# Designing a nanobody against a bacterial acyl-CoA thioesterase

The target was a bacterial acyl-CoA thioesterase.

Target sequence: MGIVYHANYLKWLEIGRTELLREMGIVYVELEATGYNLPLTEVCCHYLAPARYDDFILVETGIDYLKRASIKFNYTIWDEKKEKALVEGYSIHAFTNNKGKMVRAPKEVVEKIKEYM

Starting nanobody, numbered sequentially along the chain: QVQLQESGGGLVQPGGSLRLSCTASESNIRIYEMGWYRQISGKERELVARINESGSSIDYSDSVKGRFTITRDNTKNTVYLQMNSLKRGDTAVYYCNAIFLRGVNVADIWGQGTQVTVSS

All structures and effects on binding described here were predicted by computer, not measured.

## R to L at position 30, Y to K at 32, L to W at 101

Predicted binding was essentially unchanged, so the starting nanobody remained the parent. In CDR1, L30 gave up arginine's salt bridge to target E19, but K32 formed another while keeping tyrosine's contact with I15. In CDR3, W101 reached beyond E19 to target G16, L20 and E23. The pose shifted and binder V104 lost its backbone hydrogen bond, so gains and losses may have cancelled.

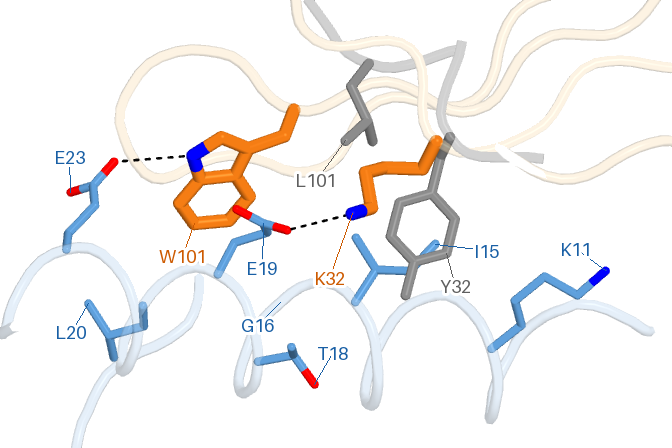
Mutations at 101 (L to W) and 32 (Y to K) near target I15, E19 and E23, with old side chains gray, new ones orange and target residues blue. In every panel, a dashed line is a polar contact in that particular model; the text goes by what most predictions agree on, which may be fewer bonds.

## Y to E at position 32

The calculation strongly disfavored this mutation and produced no reliable pose. Binder Y32 had rested against I15 on a target helix. Glutamate probably suited neither that hydrophobic surface nor the negative charge of nearby E19.

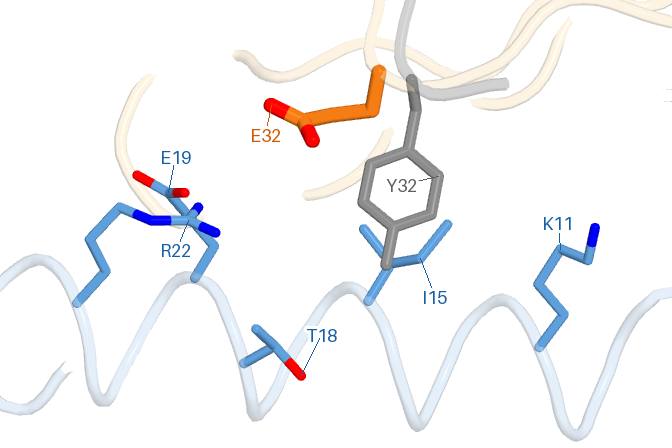
Y to E at 32, with target I15 and E19.

## R to Y at position 30, I to Q at 99, N to G at 105

Predicted binding was greatly reduced, and the pose was uncertain. The candidate removed the CDR1 salt bridge to target E19, put a polar group where CDR3 had met K11 and I15, and deleted a side chain lying against L58. Any of these could have contributed.

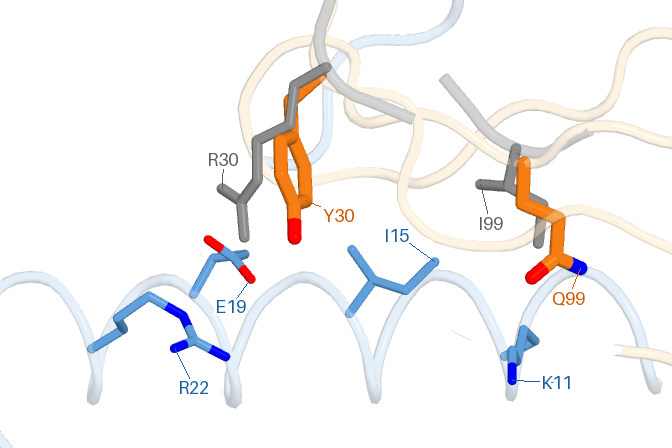
R to Y at 30 and I to Q at 99, overlaid on the parent's pose, with target K11, I15 and E19.

## F to I at position 100, V to I at 104, V to W at 106

This CDR3 candidate was expected to be a weaker binder and could not be placed confidently. Binder F100 had only grazed target F56, but V104 and V106 had hydrogen-bonded to the strand backbone at V59 and I57. Larger side chains, particularly tryptophan, may have crowded that pairing.

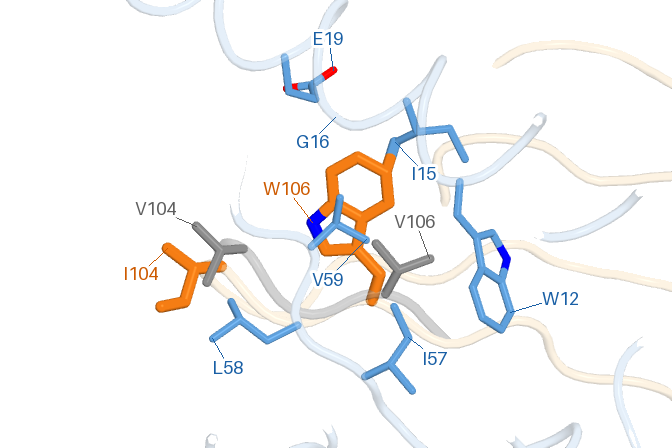
V to W at 106 and V to I at 104, with target I15 and I57 to V59.

## L to F at position 101, V to G at 106, D to R at 108

These mutations were heavily disfavored by the calculation, which gave no dependable pose. Glycine removed the side chain that had touched target I15, I57 and V59. The ring introduced beside target E19 and the charge reversal beside W12 could also have mattered.

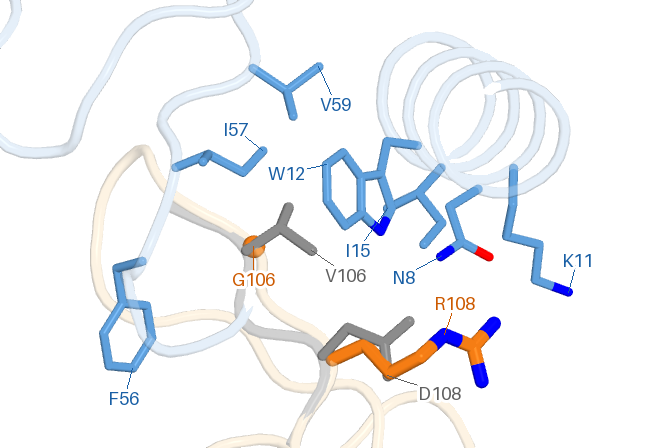
V to G at 106 and D to R at 108, overlaid on the parent's pose, with target W12, I15 and I57.

## F to Y at position 100, V to M at 106, A to V at 107

Predicted binding was reduced, with no clear placement of the nanobody. All three side chains grew: two beside target F56, and one where binder V106 had sat among I15, I57 and V59. Crowding was a plausible cause.

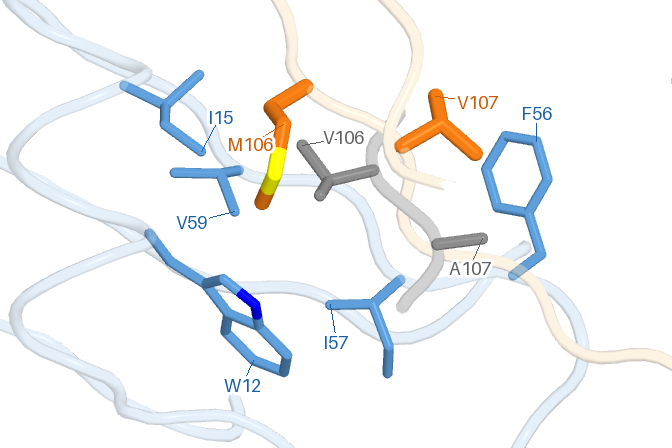
V to M at 106 and A to V at 107, with target I15, F56 and V59.

## Y to F at position 32, I to L at 99, V to P at 106

A much weaker binder was expected, and the pose was unresolved. The first two mutations were conservative changes next to target I15. Proline, however, lacks a backbone NH and may have disrupted the pairing of binder residue 106 with target I57.

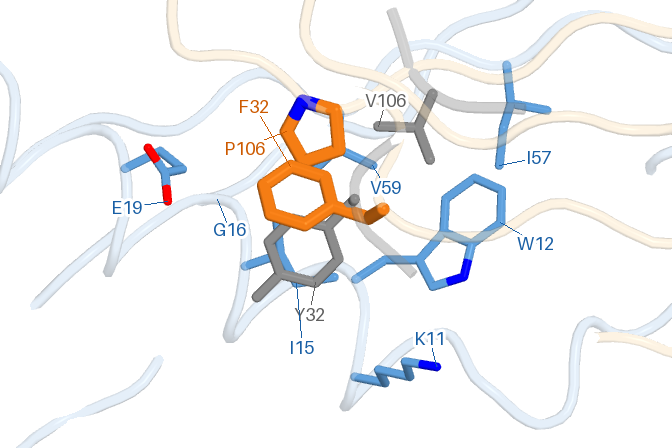
V to P at 106 and Y to F at 32, with target I15 and I57.

## R to E at position 102

The calculation favored this CDR3 mutation, and the candidate became the parent. Arginine had lain against target F56, whereas glutamate only brushed F56 and L58, so local contacts did not explain the gain. The pose shifted: binder V104 and V106 lost their backbone bonds, D108 now paired with target I57, and framework R45 gained contact with Y53 and a salt bridge to D54.

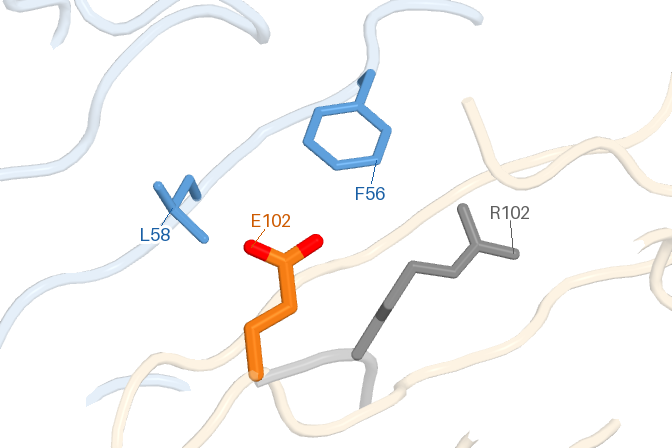
R to E at 102, with target F56 and L58.

## Y to F at position 32, R to Y at 50, D to Y at 108

Predicted binding was reduced. Binder F32 touched target E19 as well as I15, and Y50 in CDR2 replaced a like-charge approach to K11 with packing. Y108 kept aspartate's contacts with W12 and I57 but not its hydrogen bond to W12. Losses elsewhere, including the salt bridge from binder R45, may have outweighed the gains.

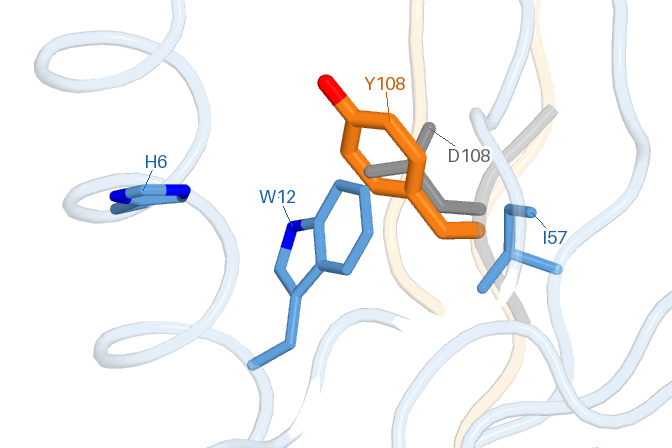
D to Y at 108, with target W12 and I57.

## E to D at position 33, L to S at 101, D to V at 108

Predicted binding improved, and all three mutations were carried forward. In CDR1, D33 kept the salt bridge to target K11 and added contact with I15, while S101 let go of E19. V108 lost the hydrogen bond to target W12 but retained the packing and the backbone bond to I57. Valine is hydrophobic and favors strands, which may have suited this site, though its effect was not isolated.

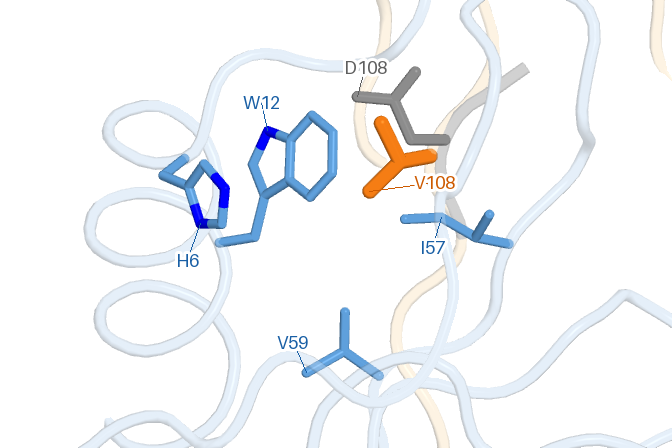
D to V at 108, with target W12 and I57.

## Y to V at position 32, I to P at 99, N to G at 105

The calculation showed no clear preference, and the parent was kept. Binder V32 touched target I15 and E19 just as tyrosine had, suggesting that the ring was dispensable. P99 kept I15 but lost W12, and G105 gave up E60, while binder V106 gained contact with E19.

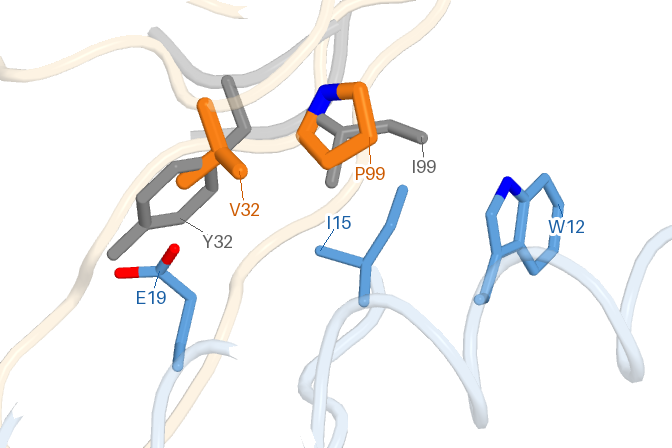
Y to V at 32 and I to P at 99, with target W12, I15 and E19.

## I to L at position 99, F to L at 100, V to I at 108

This candidate was expected to bind more weakly. Binder L99 added target K11 to its contacts, and I108 matched those of valine. L100, however, lost phenylalanine's contact with target F56, and binder E102 and R45 left L58 and Y53. These losses may have outweighed new contacts along the helix.

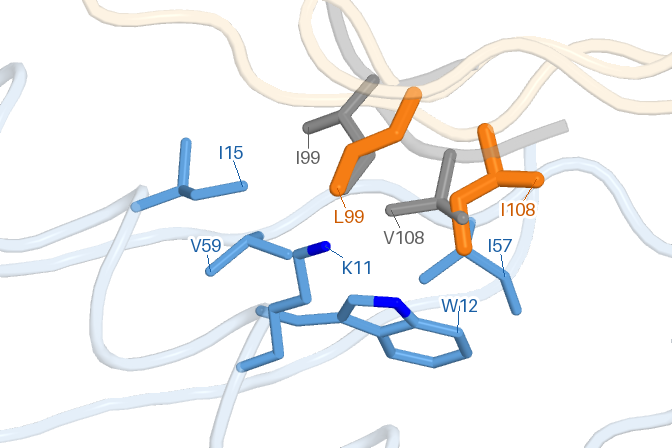
V to I at 108 and I to L at 99, with target W12, I15 and I57.

## Y to A at position 32, F to Y at 100, E to M at 102

A stronger binder was expected, and this candidate became the parent. Binder A32 released target I15 but still touched E19, and Y100 kept a ring against F56. M102 lost glutamate's contact with F56 but stayed on L58, plausibly a better partner for a nonpolar side chain. Binder V106 also gained E19 and V59. No one mutation could be credited.

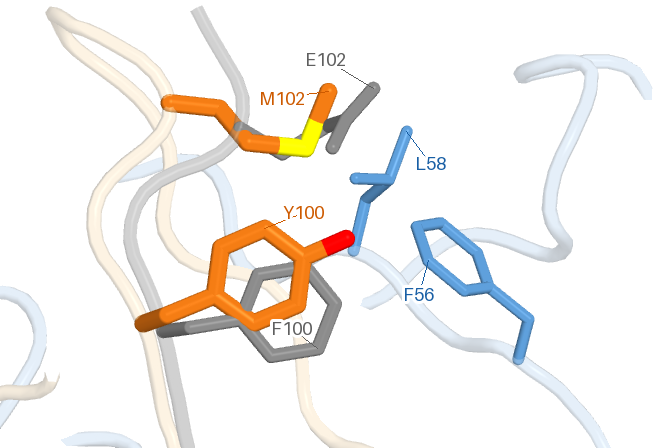
E to M at 102 and F to Y at 100, with target F56 and L58.

## R to L at position 30

On its own, this mutation was disfavored by the calculation. Arginine had formed a salt bridge with target E19 and lain against R22 despite their like charges; leucine scarcely reached either. In the first candidate, the bridge from binder K32 may have masked the same loss.

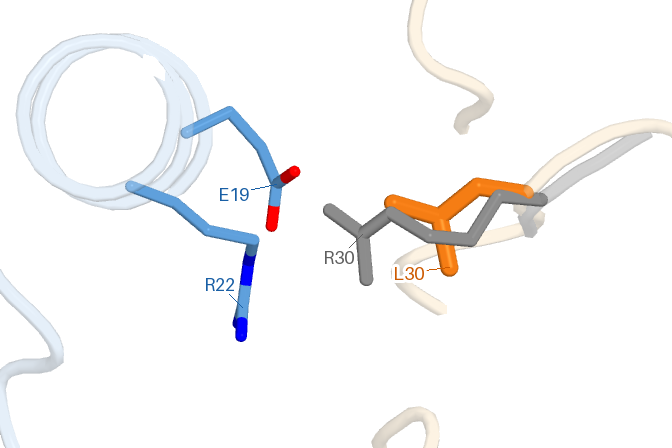
R to L at 30, with target E19 and R22.

## I to T at position 109

Predicted binding was little changed, and the parent stayed. Threonine touched target F56 as isoleucine had, so this end of CDR3 apparently tolerated a smaller, more polar residue. New hydrogen bonds from the framework to target E80 and Y53 brought no clear benefit.

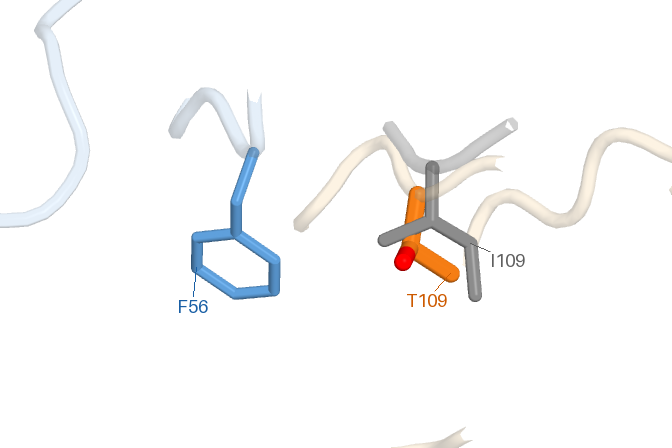
I to T at 109, with target F56.

## R to K at position 30, D to Y at 59, A to K at 107

Predicted binding was sharply reduced. Binder K30 kept the salt bridge to target E19 but stopped packing against R22, and Y59 in CDR2 lost a marginal contact with K11. K107 abandoned alanine's contact with target F56, while binder Y100 and M102 left F56 and L58. A long, charged side chain may have unsettled this hydrophobic patch.

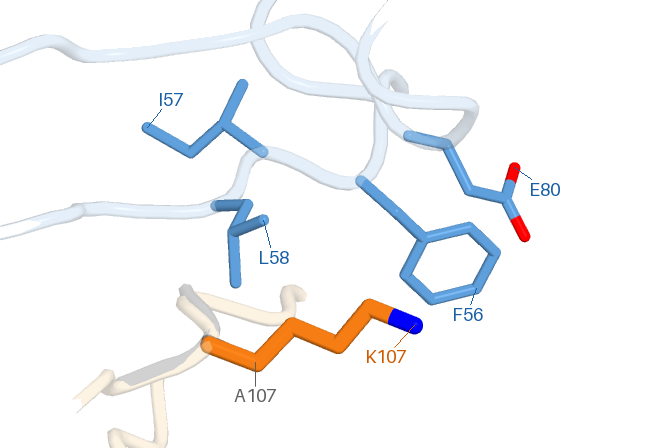
A to K at 107, with target F56, L58 and E80.

## D to E at position 33, E to R at 53, V to D at 108

The calculation strongly disfavored this candidate and found no trustworthy pose. Two mutations restored starting residues, lengthening the acid beside target I15 and returning a charge to the W12 and I57 surface. The third reversed a CDR2 charge that had no stable target contact. The result fitted a preference for valine at 108 without proving it.

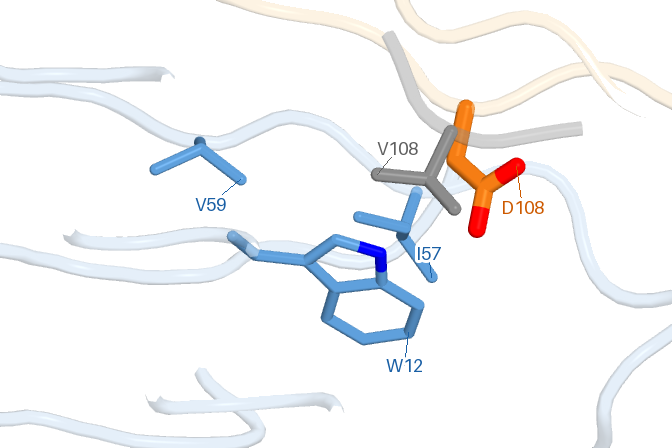
V to D at 108, with target W12 and I57.

## N to M at position 105

Predicted binding stayed about level, so the mutation was not kept. Methionine extended asparagine's contact with target E60 to L58 and V59, while framework Y37 lost its hydrogen bond to N8. A wider footprint was evidently not enough.

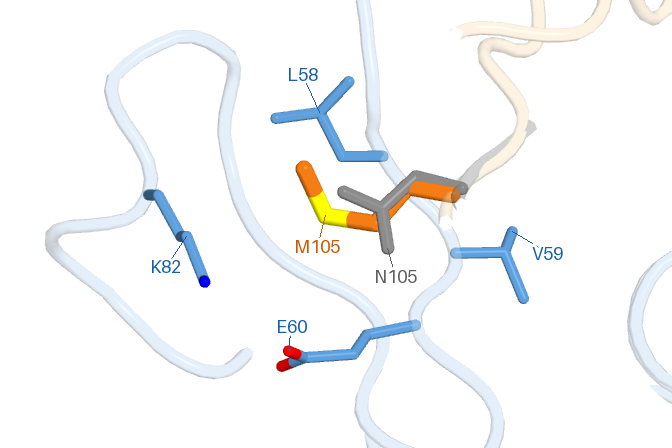
N to M at 105, with target L58, V59 and E60.

## G to Y at position 103

The calculation pointed to a weaker binder. Like glycine, tyrosine only skimmed target E23. Binder Y37 lost its bond to N8, though other contacts appeared. The contacts offered no clear explanation; CDR3 may have needed glycine's flexibility here.

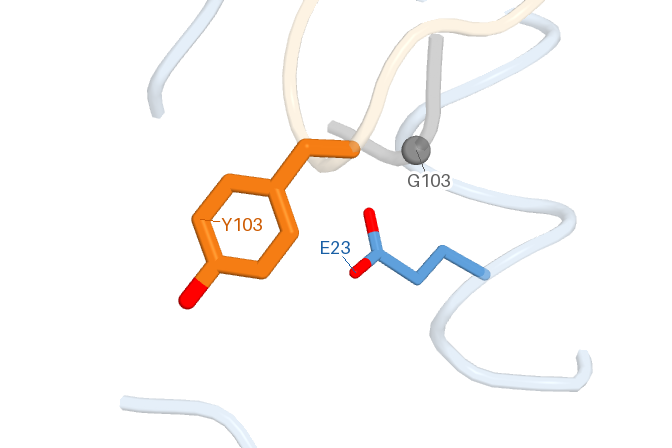
G to Y at 103, with target E23.

## The final design and what the target favors

The best design carried A32, D33, Y100, S101, M102 and V108. Its predicted binding was greatly improved over the start, although the modelled interface was only moderately confident.

Final sequence: QVQLQESGGGLVQPGGSLRLSCTASESNIRIADMGWYRQISGKERELVARINESGSSIDYSDSVKGRFTITRDNTKNTVYLQMNSLKRGDTAVYYCNAIYSMGVNVAVIWGQGTQVTVSS

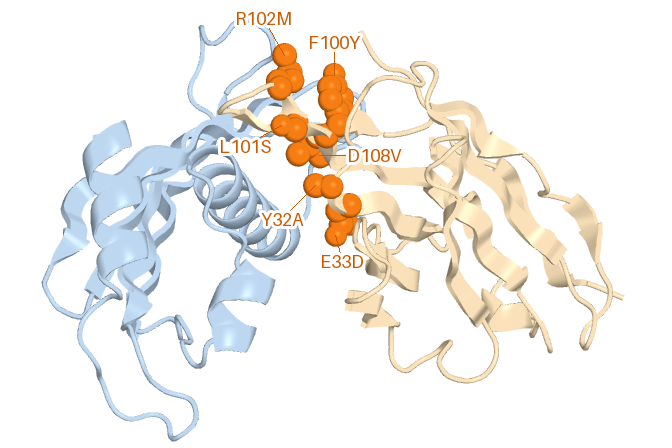
The final complex, with the target pale blue, the nanobody pale orange and side chains that differ from the start as orange spheres.

The predictions favored a CDR3 that paired with the target's strand, through backbone bonds from V106 to V59 and from V108 to I57. Compact hydrophobic residues suited these positions, with binder I99 covering target W12 and I15 alongside them. The target's F56 and L58 appeared to suit an aromatic residue at 100, methionine at 102 and alanine at 107. In CDR1, arginine at 30 was favored for its salt bridge to target E19, while 32 could be small. Framework Y37, R45 and W110 completed the interface at target N8, Y53 and W12.

The single mutations to avoid, by these predictions, were glutamate at 32, leucine at 30 and tyrosine at 103. Every candidate that replaced V106, or placed a charge at 107 or 108, was also disfavored, although other mutations always accompanied those changes.